This site on a ubiquitin-like domain-containing protein from unclassified Candidatus Micrarchaeota poses a mixed chemical problem. Acidic and basic side chains, which are costly to strip of water, lie among polar backbone groups and small nonpolar patches. Every effect on binding described here, like every structure, is computed and not measured.

Target sequence: MSEFNIKVTQTTSGKEIILAVEGDYSVSSVLEVLAENLHLKDRFVLATKENKILNPDMTLEEAEIKENQELLLIPDPTGG

Starting antibody Fv: VH: EVKLVESGGDLVKPGGSLKLSCAASGFTIDEYTMSWVRQTPDKRLEWVATISYGEGDTYYPDSVKGRFTISRDNAKNTLYLQIDSLKSEDTAIYFCARDSFYSVMAYWGQGTSVTVSS VL: DIVMTQSPATLSVTPGDRVSLSCRASQTIHRDLHWYQQKSHESPRLLIKFASRLASGIPSRFSGSGSGSDFTLSINSVEPEDVGVYYCQNERRSSTTFGGGTKLEIK

Co-folded model of the target and the binder:
């Protein structure tokens, strides 16, 4: 697994973050990094630009996330 | 500040039942996934129950499934563990734990002691 | 069913030593491995999340490494307050498994 960049846009603020990641990172681990860096106080999920919510248990490779992929950080619709 | 306080541990006989409580403060209990983890006398940690945030799906390891029931009372902000058909191997200190938003047990109570002895 | 195996069972050290604690998973868990410290008469305390991320408030002498099935917790200069038992854990949405622990003690 080699390191690559993804771009994450927090939809509530418009903030964009470029993250260096690897394919074996889980979606949950990326969310934890984002929560710390953005000081999130509520639950968020990662989604594609097509608003497909990523399964937190999958790795980025399993979710087919590619280099320079753009992802959205959106409020968790189930309540958070 | 987040605080978890367990209670209800006791000395009980095999075959009996016990209900443990975990009073939560500093957060609303149904917003976070909550778990019970026990520590046996040999110091091993064993997960025994989880209730998910929101809809409250429950999960158990096979070793306790059918005997243990996790539940919560959102009005009292309290987590529960009902333990039925108690066995000697259920002797342990029982901790409640709260996940972070993303599946890491970041907060633990101080534990309540259960002893199963004839 | 994932088995987490920790070694050594006990590690006796002198303050200032660099130490490494091993955790091995029976199958790949990628980076979904967390480390906890439990001091005498206390509850477990989160040290490292997702194999290598230091939890809030944890001293920088602690670090974690590894991915897949082999993981290491390192303390680059042991202090007397580090005495306790260290546990690794794989947490999944529907299940969680802990290792058997490594007891760290001062000679």
């Amino acid at each position: 697994m080699s390191e690559f960049n993804i771009k994450v846009t927090q939809t509530t603020s418009g903030k964009e973050i470029i993250l260096a990641v690897e394919g074996d990172y889980s979606v949950s681990s990326v969310l934890e990094v984002l929560a710390e860096n953005l000081h999130l106080k509520d639950r968020f999920v990662l989604a594609t630009k097509e608003n497909k919510i990523l399964n937190p248990d999958m790795t980025l490779e399993e979710a087919e996330i590619k280099e320079n992929q753009e992802l959205l950080l959106i409020p968790d619709p189930t309540g958070g | 500040e987040v605080k978890l306080v367990e209670s209800g541990g006791d000395l009980v006989k095999p075959g009996g039942s016990l209900k443990l409580s975990c009073a939560a403060s500093g957060f609303t209990i149904d917003e976070y996934t909550m778990s019970w983890v026990r520590q046996t006398p040999d110091k091993r940690l064993e997960w025994v129950a989880t209730i998910s945030y929101g809809e409250g799906d429950t999960y158990y390891p096979d070793s306790v499934k059918g005997r243990f029931t996790i539940s919560r009372d959102n009005a009292k902000n309290t987590l529960y563990l009902q333990i039925d058909s108690l066995k000697s191997e259920d002797t342990a200190i029982y901790f409640c734990a709260r996940d972070s938003f993303y599946s890491v047990m970041a907060y633990w109570g101080q534990g309540t002691s259960v002893t199963v002895s004839s | 069913d994932i088995v987490m195996t920790q070694s050594p069972a006990t590690l006796s050290v002198t303050p200032g030593d660099r130490v490494s604690l091993s955790c091995r998973a029976s199958q790949t868990i990628h980076r979904d491995l967390h480390w906890y410290q439990q001091k005498s008469h206390e509850s477990p305390r989160l040290l490292i999340k997702f194999a290598s991320r230091l939890a809030s408030g944890i001293p920088s002498r602690f670090s974690g490494s590894g991915s897949g099935s082999d993981f290491t917790l390192s303390i680059n200069s042991v202090e007397p307050e580090d005495v306790g038992v260290y546990y690794c854990q794989n947490e999944r949405r529907s299940s969680t498994t802990f290792g058997g622990g490594t007891k760290l003690e001062i000679k």

The prefixes H: and L: mark the antibody's heavy and light chains, each numbered sequentially, and unprefixed residues belong to the target. Each mutant is made from and compared with the working design, the best so far.

## Mutant 1

With H:Tyr32Ser, the modelled interface deteriorates. Both versions of this CDR-H1 residue only graze Arg43, and L:Arg92 even gains a salt bridge to Glu62, so the contacts do not explain the decline.

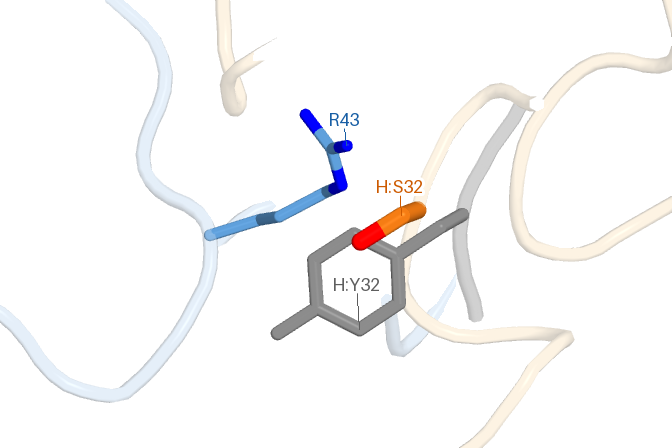
H:Tyr32Ser beside Arg43, with the old side chain gray, the new one orange and target residues blue. Throughout, dashed lines are the polar contacts of just the one model drawn; the discussion ignores those that don't recur across predictions.

## Mutant 2

H:Phe101Asp and L:Arg93Lys together make the modelled interface deteriorate sharply, leaving no reliable placement. In CDR-H3, H:Phe101 lies against Lys41, Asp42 and Arg43, whereas L:Arg93 only brushes Asp57. A carboxylate near Asp42 may be unfavorable, but the replacements are not separated.

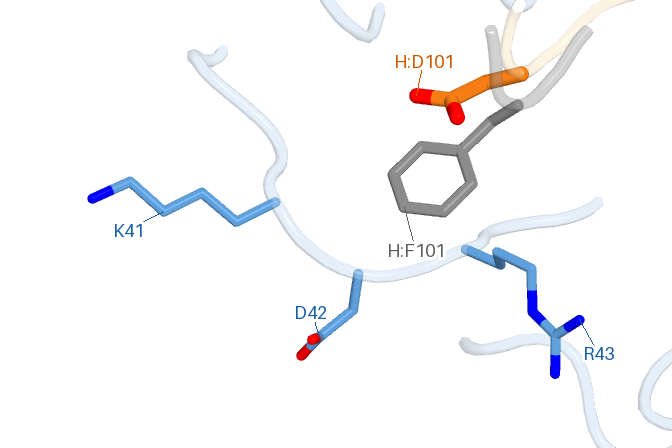
H:Phe101Asp with Lys41, Asp42 and Arg43.

## Mutant 3

L:Phe50Asn causes a large deterioration of the modelled interface. The CDR-L2 ring covers helix residues Ser28, Ser29 and Glu32, and the mutant cannot be positioned with confidence. Whether the lost ring or the new amide is responsible is unclear.

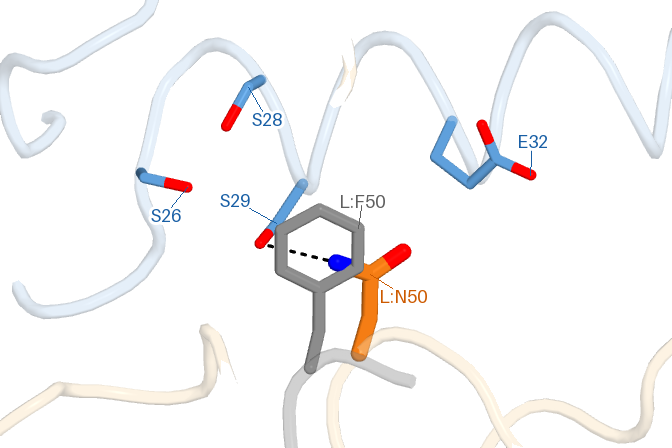
L:Phe50Asn with Ser26, Ser28, Ser29 and Glu32.

## Mutant 4

On combining H:Tyr32Gln with H:Ser100Arg, the modelled interface deteriorates severely. The original residues make only glancing contact with Arg43 and Glu32, respectively, yet no dependable pose remains. A long arginine might crowd CDR-H3, although either replacement could be responsible.

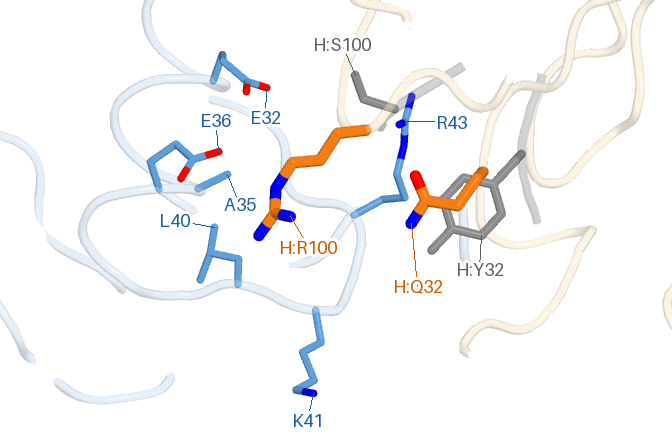
H:Ser100Arg and H:Tyr32Gln with Glu32, Glu36, Lys41 and Arg43.

## Mutant 5

With H:Phe101Asn and L:His30Gly, the modelled interface improves, and both enter the working design. H:Asn101 keeps the backbone hydrogen bond to Arg43 and adds a bond to the Lys41 backbone, suggesting that a neutral amide suits this polar loop.

In CDR-L1, glycine gives up the histidine's contact with Thr59. L:Thr28 gains a hydrogen bond to Asp24, while L:Arg31 loses its salt bridges to Glu22 and Asp24. Neither replacement can be credited alone.

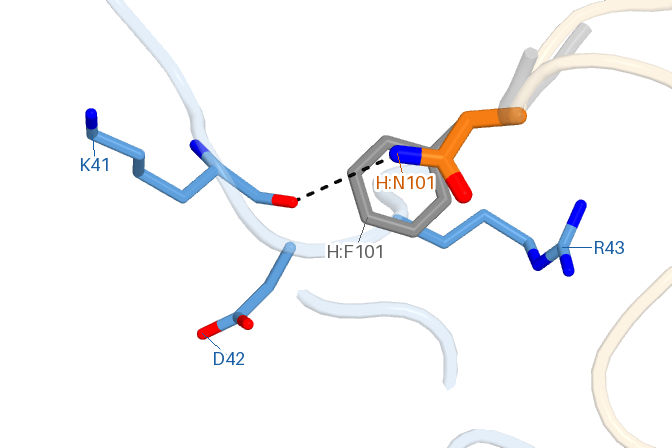
H:Phe101Asn with Lys41, Asp42 and Arg43.

## Mutant 6

L:Arg53Leu improves the modelled interface and is carried forward. This CDR-L2 position surrenders a salt bridge to Glu36 and now rests against Glu32 and Val33, while H:Tyr102 gains contact with Arg43. Covering the valine and the glutamate's methylene groups plausibly outweighs an ion pair that competes with water.

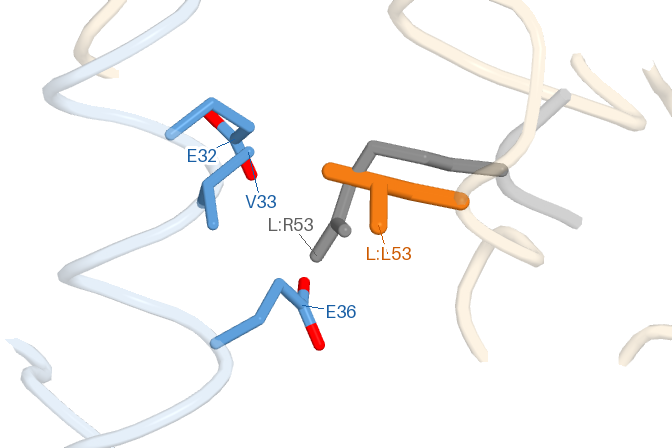
L:Arg53Leu with Glu32, Val33 and Glu36.

## Mutant 7

The pair H:Tyr102Trp and L:Asp32Tyr makes the modelled interface deteriorate greatly, and its docking is uncertain. In the working design, H:Tyr102 meets Leu31, Glu32 and Arg43 and hydrogen-bonds to the Phe44 backbone, while L:Asp32 bonds to Ser26. Either larger side chain could disrupt these close fits.

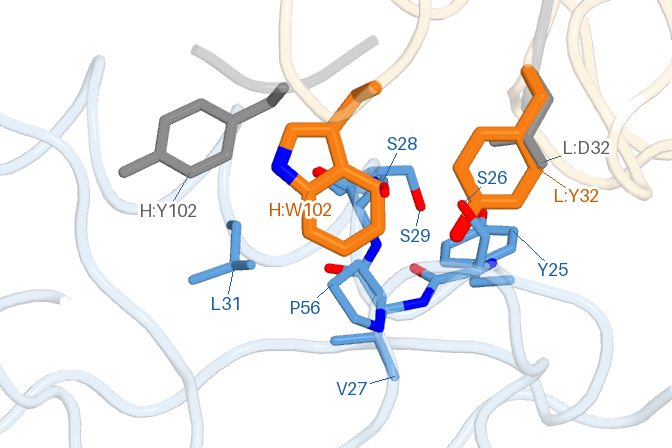
H:Tyr102Trp and L:Asp32Tyr laid onto the earlier design's pose, with Ser26, Ser28, Ser29 and Leu31.

## Mutant 8

After L:Gly30Ile, the modelled interface deteriorates markedly. Glycine's backbone hydrogen-bonds to Asp24 in the working design, whereas isoleucine presses against Asp24 and Thr59, and the pose shifts. The bonds from L:Thr28 to Asp24 and H:Asn101 to Lys41 disappear, despite new heavy-chain bonds to Glu32. Branched bulk here seems to displace the binder.

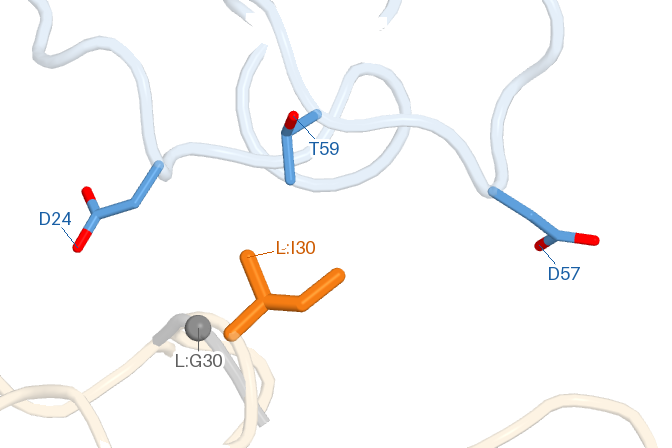
L:Gly30Ile with Asp24, Asp57 and Thr59, the old binder laid onto the new pose.

## Mutant 9

H:Asn101Tyr with L:Arg92Glu brings a steep deterioration of the modelled interface, and no trustworthy complex emerges. The pair removes the amide at the Lys41 backbone and the CDR-L3 arginine that bonds to both the backbone and carboxylate of Asp24. Repulsion between the new glutamate and Asp24 may contribute.

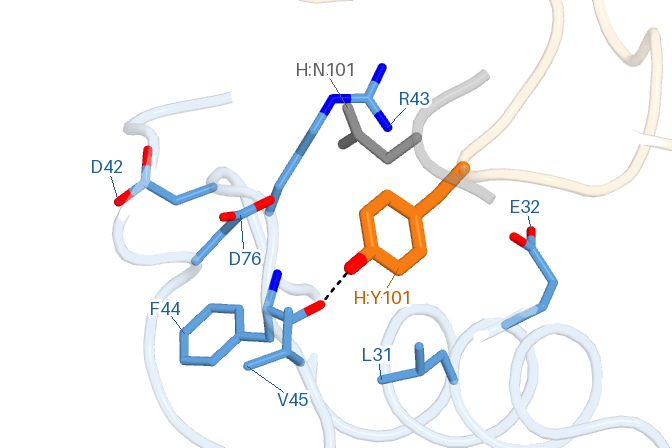
H:Asn101Tyr with Asp42, Arg43 and Phe44.

## Mutant 10

With H:Tyr102Phe and L:Phe50Lys, the modelled interface deteriorates substantially. H:Phe102 still touches Leu31 and Glu32 but has no hydroxyl to offer the Phe44 backbone, and H:Asn101 loses its bond to Lys41. L:Lys50 keeps the helix contacts and adds a hydrogen bond to Ser28. The lost backbone bonds are a possible cause, as is burying a charge.

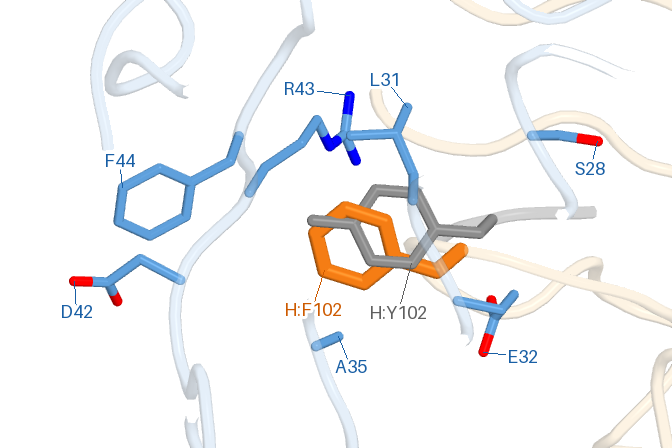
H:Tyr102Phe with Leu31, Glu32, Ala35 and Phe44.

## Mutant 11

The replacements L:Ile29Thr and L:Arg31Ile improve the modelled interface and join the working design. L:Thr29 skims Asp24 as its predecessor does, and L:Ile31 takes over the arginine's contacts with Tyr25 and Ser29. With no salt bridge left at this position, a nonpolar group may fit at less cost. The contacts alone do not show this, and L:Arg92 even loses its ion pair with Asp24.

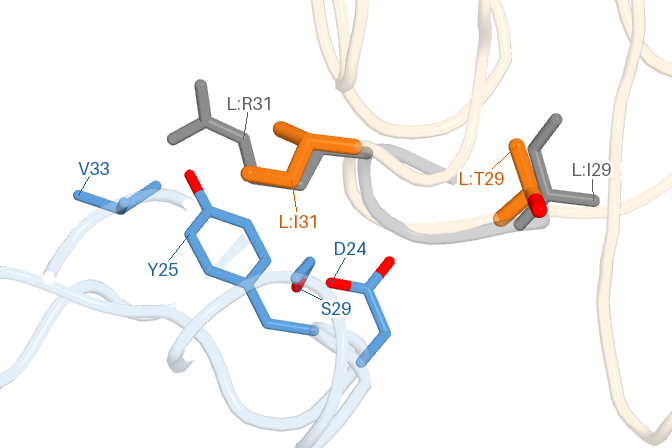
L:Arg31Ile and L:Ile29Thr with Asp24, Tyr25 and Ser29.

## Mutant 12

Under L:Lys49His and L:Leu53Phe, the modelled interface deteriorates heavily. The framework lysine forms salt bridges with Glu32 and Glu36, whereas histidine offers just a hydrogen bond and contact with Glu32. L:Phe53 touches Val33 and Glu36 but leaves Glu32, and H:Asn101 loses its backbone bond to Arg43. Poorer charge pairing is a plausible contributor.

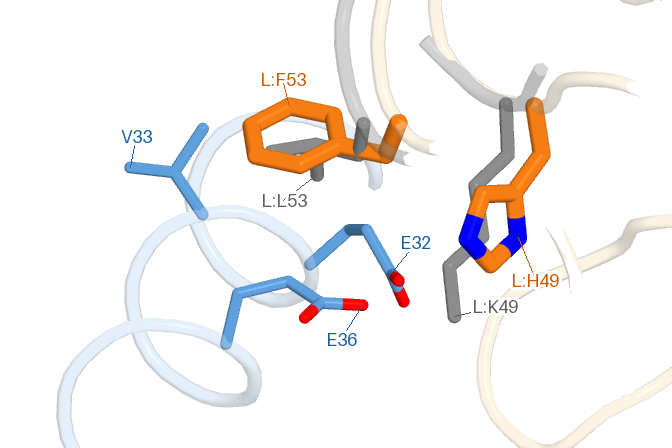
L:Leu53Phe and L:Lys49His with Glu32, Val33 and Glu36.

## Mutant 13

H:Tyr53Arg plus L:Gly30Asn produces a large deterioration of the modelled interface, with no credible binding mode. The first puts a positive charge where a CDR-H2 ring lies against Arg43, and the second adds a side chain where the backbone meets Asp24. Repulsion, crowding or both may be involved.

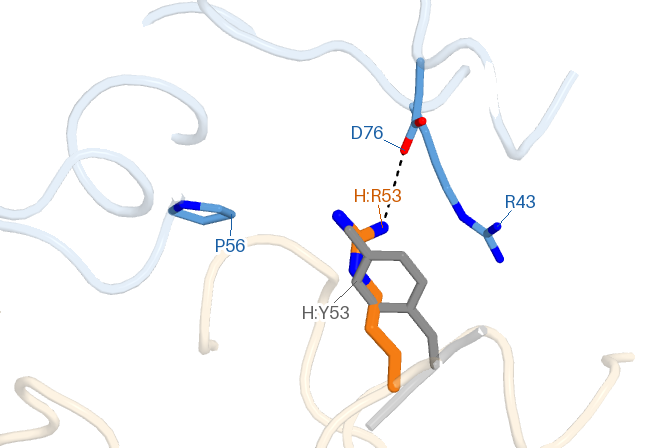
H:Tyr53Arg with Arg43, Pro56 and Asp76.

## Mutant 14

With L:Asp32Ser and L:Phe50Leu, the modelled interface deteriorates. Serine preserves the hydrogen bond to Ser26, and leucine adds Val33 to the ring's contacts with Ser29 and Glu32. However, L:Leu53 loses contact with Glu32 and Val33, and L:Lys49 sits less closely against Glu32, suggesting a poorer overall fit along the helix.

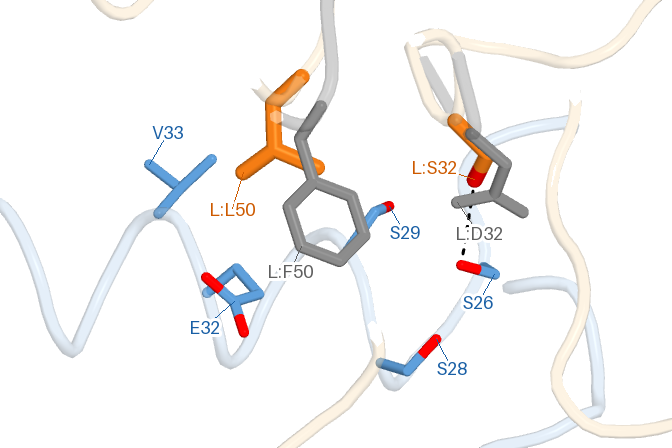
L:Phe50Leu and L:Asp32Ser with Ser26, Ser29, Glu32 and Val33.

## Mutant 15

L:Ile31Leu leaves the modelled interface essentially unchanged and is not adopted. Both isomers lie against Tyr25 and Ser29, so this patch appears indifferent to where the side chain branches.

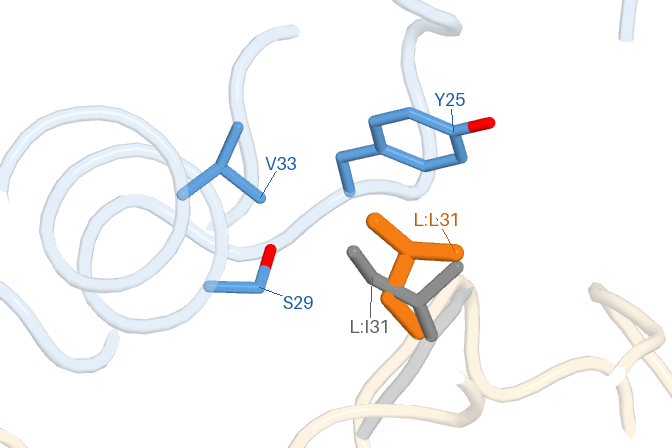
L:Ile31Leu with Tyr25, Ser29 and Val33.

## Mutant 16

With H:Tyr53Trp and L:Phe50Ser, the modelled interface holds steady, and the working design stands. Tryptophan keeps the Arg43 contact and reaches Thr78, serine scarcely meets Ser29 and Glu32, and H:Ser100 gains a hydrogen bond to Glu32. Gains may offset losses, but the L:Phe50 ring is evidently dispensable in this setting.

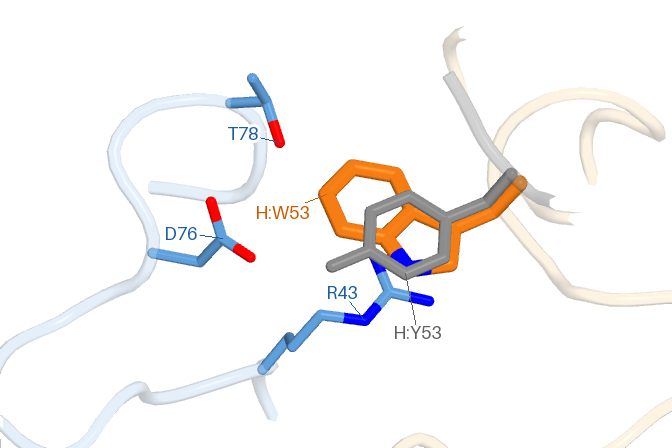
H:Tyr53Trp with Arg43, Asp76 and Thr78.

## Mutant 17

L:Thr28Ile makes no clear difference to the modelled interface and is not retained. A hydrogen bond to Asp24 becomes a packing contact, so the two interactions seem to be of similar value here.

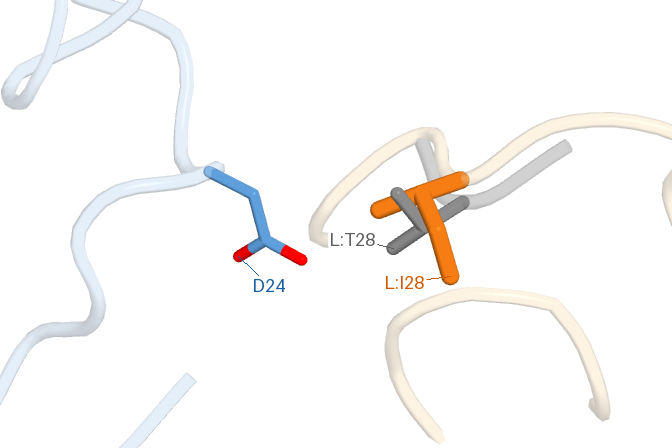
L:Thr28Ile beside Asp24.

## Mutant 18

Pairing H:Tyr32Phe with H:Tyr102Asp makes the modelled interface deteriorate. H:Phe32 remains at the fringe of Arg43, but H:Asp102 makes no stable target contact, forfeiting the tyrosine's packing and its bond to Phe44. A short carboxylate probably suits the neighborhood of Leu31 and Glu32 poorly, although its effect is not isolated.

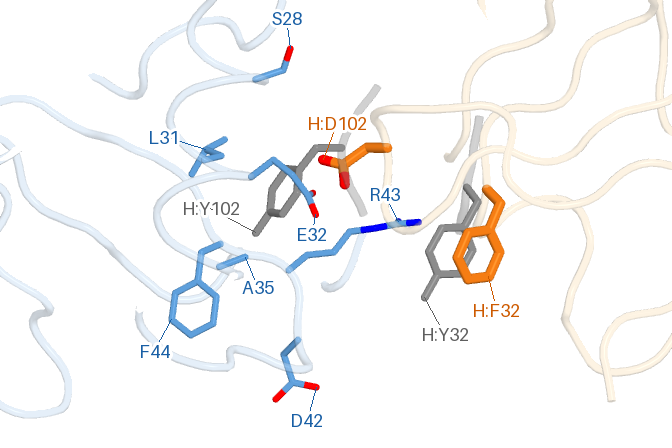
H:Tyr102Asp and H:Tyr32Phe with Leu31, Glu32, Arg43 and Phe44.

## The final design

The best design is mutant 11, which carries H:Phe101Asn, L:Ile29Thr, L:His30Gly, L:Arg31Ile and L:Arg53Leu. Its modelled interface is confidently placed and greatly improved over the start.

Final sequence: VH: EVKLVESGGDLVKPGGSLKLSCAASGFTIDEYTMSWVRQTPDKRLEWVATISYGEGDTYYPDSVKGRFTISRDNAKNTLYLQIDSLKSEDTAIYFCARDSNYSVMAYWGQGTSVTVSS VL: DIVMTQSPATLSVTPGDRVSLSCRASQTTGIDLHWYQQKSHESPRLLIKFASLLASGIPSRFSGSGSGSDFTLSINSVEPEDVGVYYCQNERRSSTTFGGGTKLEIK

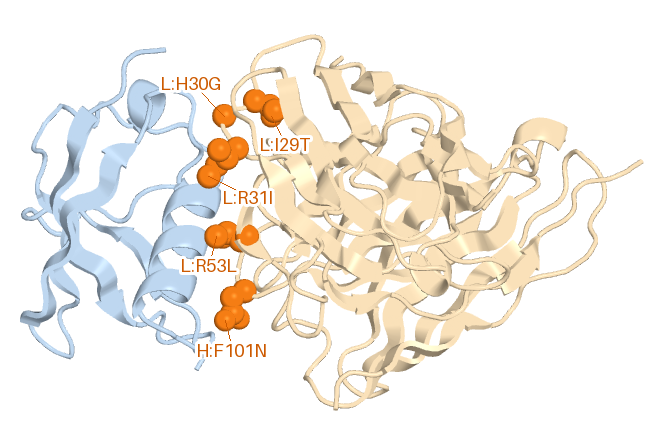
The final complex, with the target pale blue, the binder pale orange and side chains that differ from the start as orange spheres.

## What the target wants

Along the stretch from Lys41 to Phe44, the predictions favor neutral side chains that bond to the target's backbone, namely H:Asn101 and H:Tyr102, with an aromatic ring at H:53 against Arg43. On the helix they favor leucine at L:53 over Val33, beside L:Lys49 pairing with Glu32 and Glu36. Near Asp24 they favor glycine at L:30, arginine at L:92, a hydrogen-bond partner for Ser26 at L:32, and isoleucine or leucine at L:31 against Tyr25. L:28 accepts threonine or isoleucine, and phenylalanine is the safest choice at L:50, although serine is tolerated alongside H:Trp53.

The clearest replacements to avoid, each tested alone, are isoleucine at L:30, asparagine at L:50 and serine at H:32. Paired mutants also caution against replacing H:Tyr102, removing the charge at L:49, or placing like charges near Asp24, Asp42 or Arg43. Despite the site's many charges, the predictions do not simply reward more salt bridges, and all three improvements come with the loss of at least one.